The binder covers a surface made mostly of loops on a gamma-glutamylcyclotransferase family protein from Thermoactinomycetaceae. Tyrosines, leucines and a tryptophan lie there among charged and polar side chains.

Target sequence: MNLFVYGSLRKGMKYHHLLQGAKLITLSAWIRGLLYDTRQGYPGLTPGNGHVIGEIYHINKQILKRVDQLEDYYGPQDPRNLYERNELYVNTKEYGKIRSFVYTYKMEQWLKQKGIYITEGDWVQYMTKG

Starting design, a helical minibinder of 76 residues: MKTPEERLRDALDFARRKFGEAMEILRAAEGISPETRRLISEALDDLAEAKREDEGSLETAFAYIRAAKTIRHRLQ

Here is the predicted structure of the unmutated complex.
Amino acid sequence: MNLFVYGSLRKGMKYHHLLQGAKLITLSAWIRGLLYDTRQGYPGLTPGNGHVIGEIYHINKQILKRVDQLEDYYGPQDPRNLYERNELYVNTKEYGKIRSFVYTYKMEQWLKQKGIYITEGDWVQYMTKG
Amino acid sequence: MKTPEERLRDALDFARRKFGEAMEILRAAEGISPETRRLISEALDDLAEAKREDEGSLETAFAYIRAAKTIRHRLQ
Repeated sequence: MNLFVYGSLRKGMKYHHLLQGAKLITLSAWIRGLLYDTRQGYPGLTPGNGHVIGEIYHINKQILKRVDQLEDYYGPQDPRNLYERNELYVNTKEYGKIRSFVYTYKMEQWLKQKGIYITEGDWVQYMTKG
Repeated sequence: MKTPEERLRDALDFARRKFGEAMEILRAAEGISPETRRLISEALDDLAEAKREDEGSLETAFAYIRAAKTIRHRLQ
């Protein structure tokens, strides 16, 4: 199973340790979408015509369960979900498109009204600037 | 098969429980950094605003979950 990470799970970010045991596939991955700062210490991704930069890891079911817990995902279209998890094709520098799990923020309108749009689509760059 | 109204009620009940658990973590916490205190305060203000608008809404359920997530992830 492959996981695309774009926020707090990225290398050097707070929750990267939840990927312990995963195999790094690429540090150079991106998808179409819009990246927001939720203003609460973590990002949200929504559909749209931007680009969101991230990484892909090969994971097992145990790692997937830990990440589901972090993202408050309880199954498809569960009203308790903060994020939805879907399988999408993710662009890579080295390997073309790789089918990967992606977490998207469920309440898109809240992010548009209350979040901060990250024009570069790069959470690590955003967090290191400041 | 649950109705939309039953699903909303269940989501609100769940969100309130998760928030209650997070508030116990916050009440027990010591040495909270200024940055963490600010982030938690902002999440609690967001929740208070959502409750004033419509306490029984899906938006309020999400505000509970967002506040609970902030507290849990900043203090654990």

Nothing here is measured in a lab: both the structures and the effects are computed predictions. Each mutant makes substitutions in the current lead, the best binder design so far, and is compared with it.

Problem: Changing arginine 66 to isoleucine would impair recognition of the target. True?

Solution: Not true; predicted recognition stays steady. Either side chain rests against target Trp110 from helix 3, and binder Phe62 and Ala63 now reach that ring too. The starting design remains the current lead.

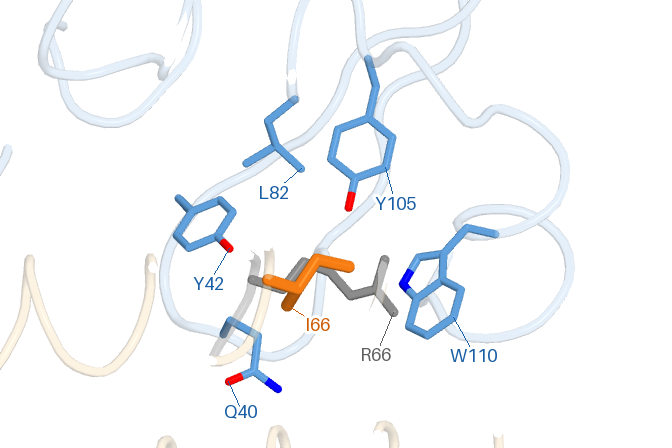
Arginine 66 to isoleucine near target Leu82 and Trp110, with the old side chain gray, the new one orange and target residues blue. Each close-up shows one of several predicted models, with close polar atoms joined by dashes; the text goes by what most predictions agree on, which may be fewer bonds.

Problem: Does changing lysine 18 to glutamate and arginine 74 to asparagine undermine the current lead?

Solution: No, predicted binding keeps pace. Position 18, on helix 1, has no lasting target contact either way. On helix 3, Asn74 removes a positive charge near target Lys14 and hydrogen-bonds to the backbone of target Gln40. That looks favorable, but the pair brings no net gain and is not kept.

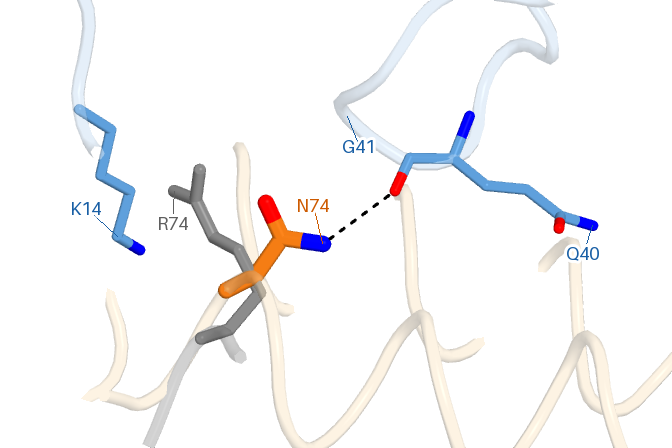
Arginine 74 to asparagine near target Lys14 and Gln40.

Problem: Evaluate arginine 66 to tyrosine with lysine 69 to methionine: better binder, worse, or equivalent?

Solution: Worse, by prediction. The mutant cannot be placed reliably on the target. In the current lead, Lys69 on helix 3 forms a salt bridge with target Asp72 and a hydrogen bond to the backbone of target Leu70. Methionine can supply neither, though either substitution could be responsible.

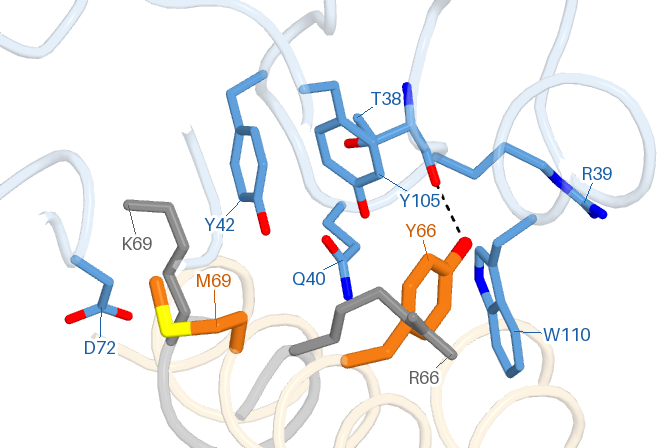
Arginine 66 to tyrosine and lysine 69 to methionine near target Tyr42, Asp72 and Trp110.

Problem: For threonine 70 to valine, indicate the direction of any change in binding.

Solution: No change is predicted. Thr70, on helix 3, grazes target Gln40 and Tyr42. The similarly sized valine settles against Gln40 without evident benefit, so threonine stays.

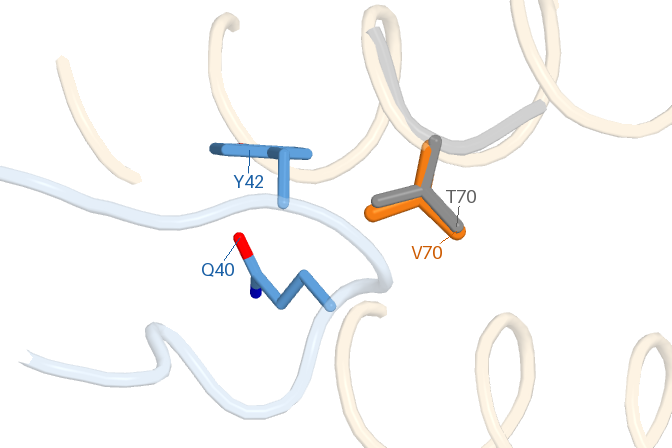
Threonine 70 to valine beside target Gln40 and Tyr42.

Problem: What is your verdict on histidine 73 to tyrosine: a help, a hindrance, or neither?

Solution: Neither, in the prediction. Both rings lie against target Tyr15, although tyrosine gives up contact with target Leu70. The hydrogen bonds to target Lys14 and Tyr15 come from the backbone of helix 3, which may explain the tolerance. Histidine stays.

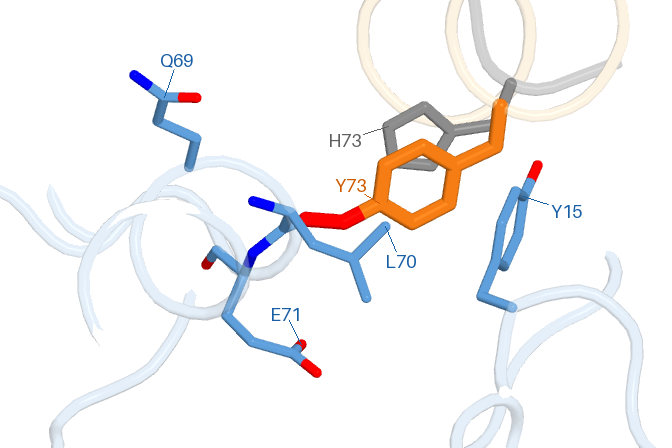
Histidine 73 to tyrosine near target Tyr15 and Leu70.

Problem: Rank the lysine 69 to leucine mutant against the current lead: which binds more strongly?

Solution: The current lead, by a wide predicted margin. Lysine lays its carbon chain against target Tyr42 and Leu82 while its charged tip makes polar bonds. Leucine offers only hydrocarbon, which probably explains why no dependable complex emerges.

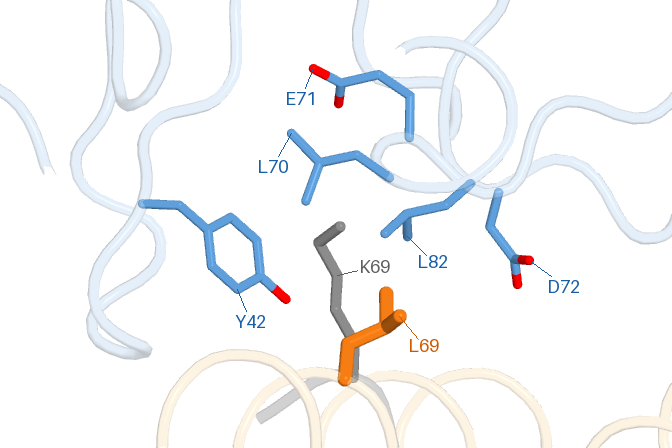
Lysine 69 to leucine among target Tyr42, Leu70, Asp72 and Leu82.

Problem: Changing leucine 39 to valine and arginine 66 to proline would impair recognition. True?

Solution: True; predicted recognition is severely impaired. In the current lead, Leu39 on helix 2 meets target Gln40 and Arg66 meets target Trp110, whereas the mutant's placement is uncertain. Proline may disrupt helix 3, but its effect cannot be separated from valine's.

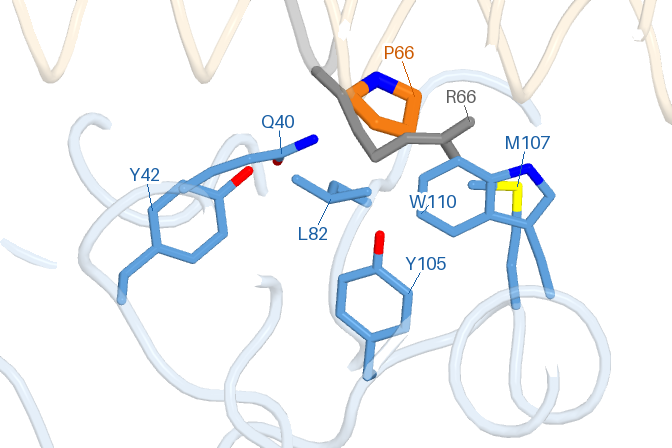
Arginine 66 to proline near target Tyr105 and Trp110.

Problem: Does arginine 74 to histidine undermine what the current lead does well?

Solution: No, it builds on it, improving predicted binding. The mostly neutral histidine hydrogen-bonds to the backbone of target Gln40, and binder Thr70 gains a hydrogen bond to target Tyr42. Less repulsion from target Lys14 may help, but asparagine offers the same relief and backbone bond with no gain alongside Glu18, so that account is incomplete. This mutant becomes the current lead.

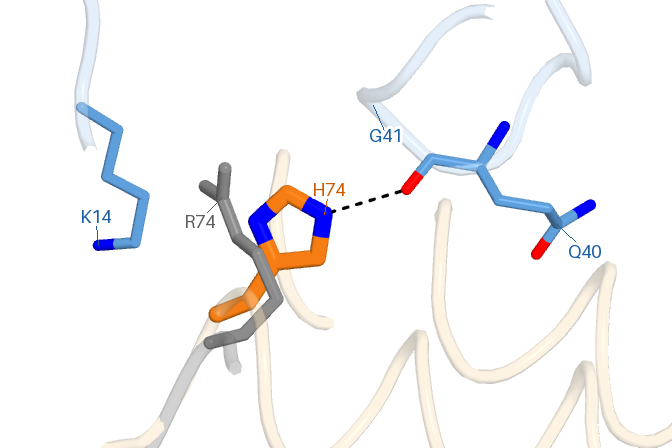
Arginine 74 to histidine near target Lys14 and Gln40.

Problem: Is the alanine 43 to tyrosine mutant a better binder, a worse one, or equivalent?

Solution: A far worse binder is predicted. Ala43, on helix 2, just brushes target Gln40, and with tyrosine no convincing arrangement appears. The space probably cannot hold a large ring.

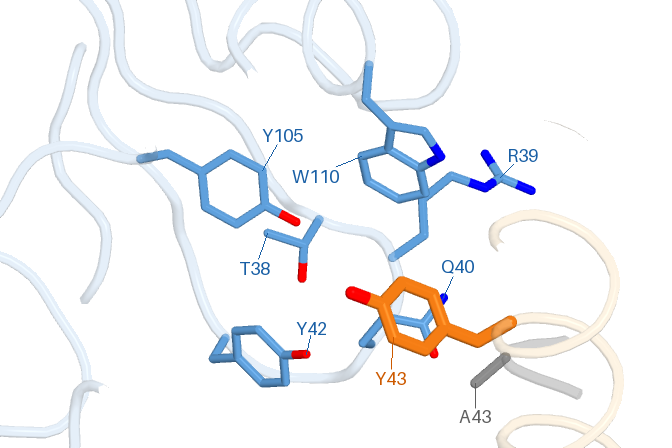
Alanine 43 to tyrosine, laid onto the earlier design's pose, near target Arg39, Gln40 and Trp110.

Problem: Which way, if any, does leucine 39 to histidine move binding?

Solution: Upward: predicted binding improves. Histidine keeps leucine's contact with target Gln40 and adds a hydrogen bond to the backbone of target Arg39, suggesting that a polar ring suits this loop. Elsewhere, binder Leu58 meets target Pro79, while binder His73 loses its backbone bond to target Tyr15. His39 is carried forward.

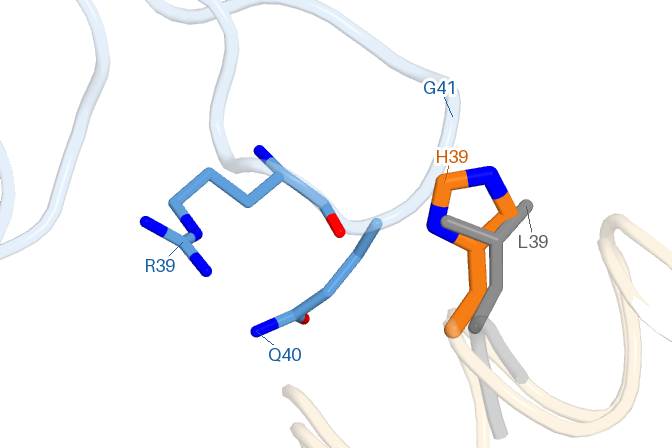
Leucine 39 to histidine beside target Arg39, Gln40 and Gly41.

Problem: Is arginine 66 to tyrosine, on its own, a help, a hindrance, or neither?

Solution: A major hindrance to predicted binding. Arg66 now lies against target Gln40 and Trp110, hydrogen-bonds to target Tyr105, and bonds through its backbone to target Tyr42. The mutant has no trustworthy placement. Since isoleucine is tolerated in the starting design, the rigid bulk of tyrosine seems a likelier cause than lost charge.

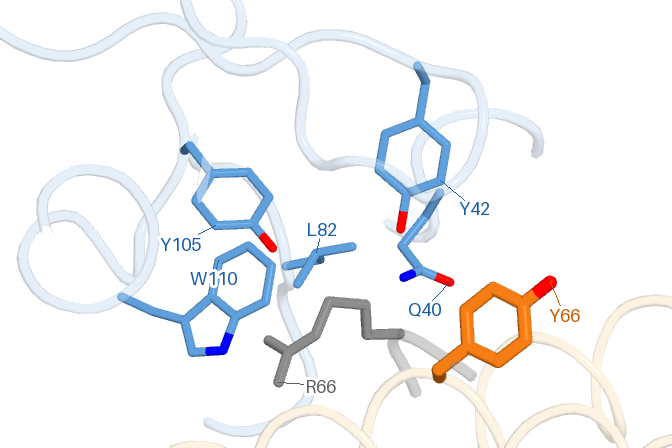
Arginine 66 to tyrosine among target Gln40, Tyr42, Tyr105 and Trp110.

Problem: Which binds more strongly, the alanine 11 to leucine mutant or the current lead?

Solution: The mutant is predicted to be far stronger. On helix 1, Ala11 touches target Pro79, whereas the longer leucine reaches target Arg80, perhaps burying more surface. Binder Leu58 leaves Pro79, binder Arg66 loses its backbone bond to target Tyr42, and the backbone bond of binder His73 shifts from target Lys14 to Tyr15. Leu11 joins the current lead.

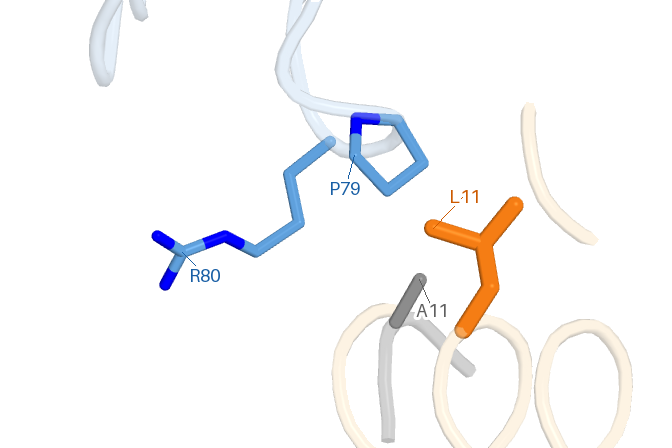
Alanine 11 to leucine beside target Pro79 and Arg80.

Problem: Changing isoleucine 65 to serine would impair recognition. True?

Solution: True, and the predicted loss is large. Ile65, on helix 3, makes a hydrophobic contact with target Leu82. Small, polar serine probably cannot replace it, and the mutant finds no clear seat on the target.

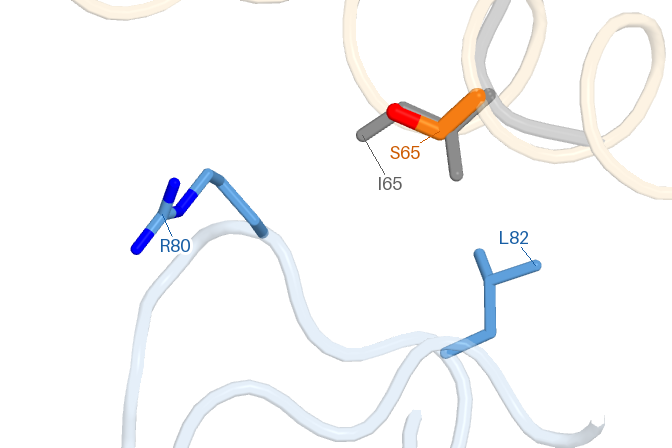
Isoleucine 65 to serine near target Arg80 and Leu82.

Problem: Does isoleucine 65 to glutamate undermine the current lead?

Solution: Yes, predicted binding falls sharply, again without a reliable complex. Glutamate is longer than serine but would bring a charge up to target Leu82. Together, the two mutants suggest a need for nonpolar surface here.

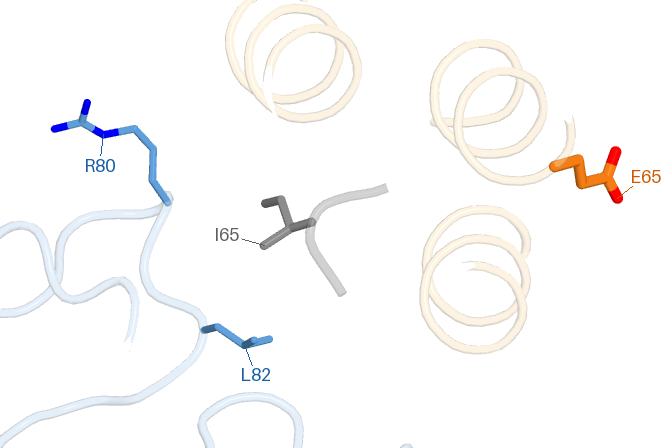
Isoleucine 65 to glutamate, laid onto the earlier design's pose, near target Arg80 and Leu82.

Problem: Evaluate lysine 18 to tryptophan with glutamate 42 to valine: better, worse, or equivalent?

Solution: A better binder is predicted. On helix 2, Val42 trades a salt bridge with target Arg39 for packing against that residue and Gln40. Trp18 only skims target Asp72 and Tyr74, much as lysine skims Tyr74. Binder Phe62 gains contact with target Lys106, while binder Arg72 loses its salt bridge to target Asp72 and binder His73 its contact with target Lys14. Neither substitution can be credited alone, and both are kept.

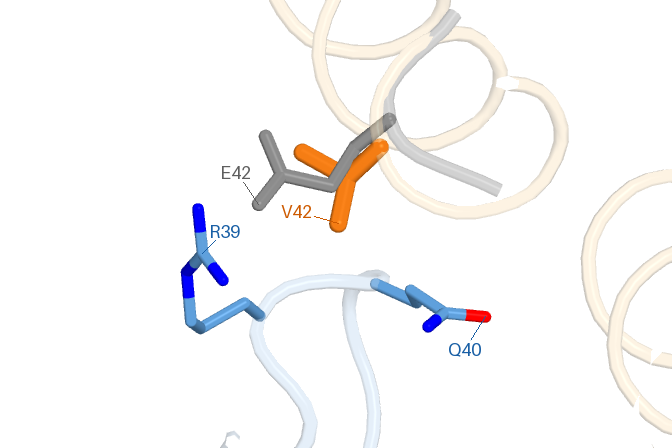
Glutamate 42 to valine beside target Arg39 and Gln40.

Problem: For lysine 69 to leucine in this current lead, indicate the direction of any change in binding.

Solution: Downward: predicted binding deteriorates. Leucine fits against target Tyr42, Asp72 and Leu82, but lacks lysine's contact with target Tyr83, its bond to the target Leu70 backbone and its salt bridge, now with target Glu71. Binder His73 and His74 gain backbone bonds to target Lys14. The drop is milder than before, perhaps because the surrounding interface offers more support. Lysine stays.

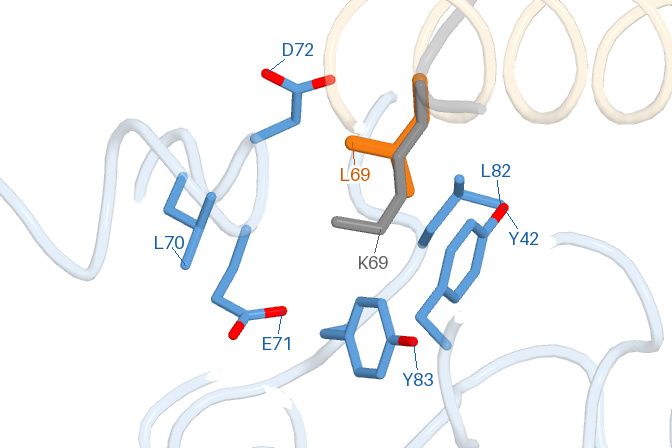
Lysine 69 to leucine among target Tyr42, Leu70, Glu71 and Leu82.

Problem: What is your verdict on tryptophan 18 to tyrosine with histidine 39 to glutamine: help, hindrance, or neither?

Solution: Neither, really; predicted binding is about the same. Tyr18 makes closer contact with target Asp72 and hydrogen-bonds to it. Gln39 still touches target Gln40 but loses target Gly41 and the bond to the target Arg39 backbone. A gain and a loss may cancel, and the pair is not kept.

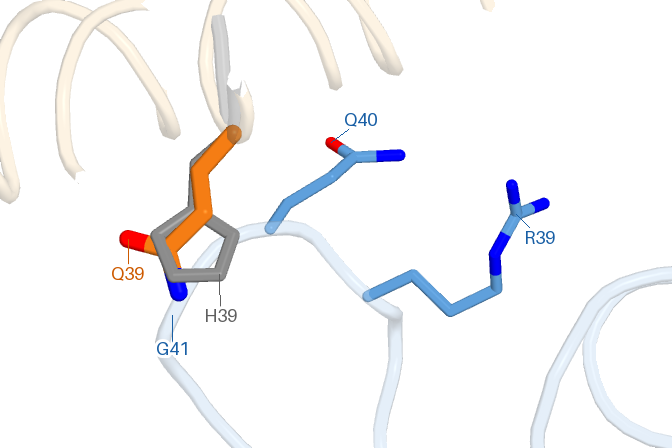
Histidine 39 to glutamine beside target Arg39, Gln40 and Gly41.

The best design overall differs from the start by carrying Leu11, Trp18, His39, Val42 and His74. It is predicted to bind far better, with a confidently modelled interface.

Final sequence: MKTPEERLRDLLDFARRWFGEAMEILRAAEGISPETRRHISVALDDLAEAKREDEGSLETAFAYIRAAKTIRHHLQ

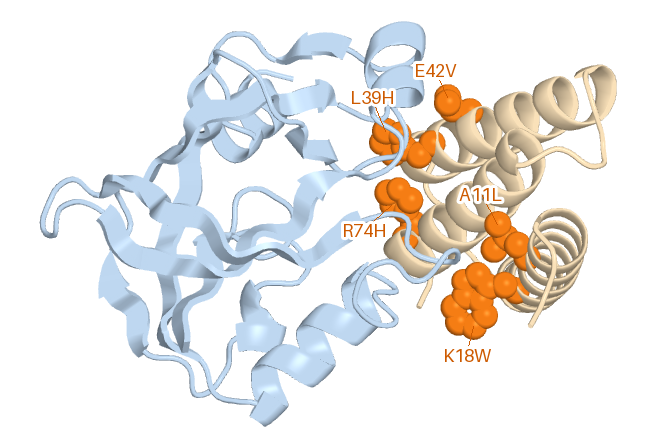
The final complex, with the target pale blue, the binder pale orange and side chains that differ from the start as orange spheres.

The predictions favor an interface built around binder helix 3. It needs a hydrophobic side chain at 65 against target Leu82, and lysine at 69 to combine packing with bonds to the target's Leu70 backbone and nearby acidic residues. Arginine or isoleucine at 66 covers target Trp110, histidine or tyrosine at 73 meets target Tyr15, and histidine is preferred to arginine at 74, near target Lys14.

On the other helices, they favor leucine at 11 against target Arg80 and histidine at 39 along the target loop from Arg39 to Gly41, with binder Val42 and Trp18 supported only as a pair. Binder Phe14, Asp46, Glu49 and Phe62 also contact the target but are untested. The predictions argue against tyrosine at 43 or 66, serine or glutamate at 65, an uncharged replacement for Lys69 and, less certainly, proline within helix 3.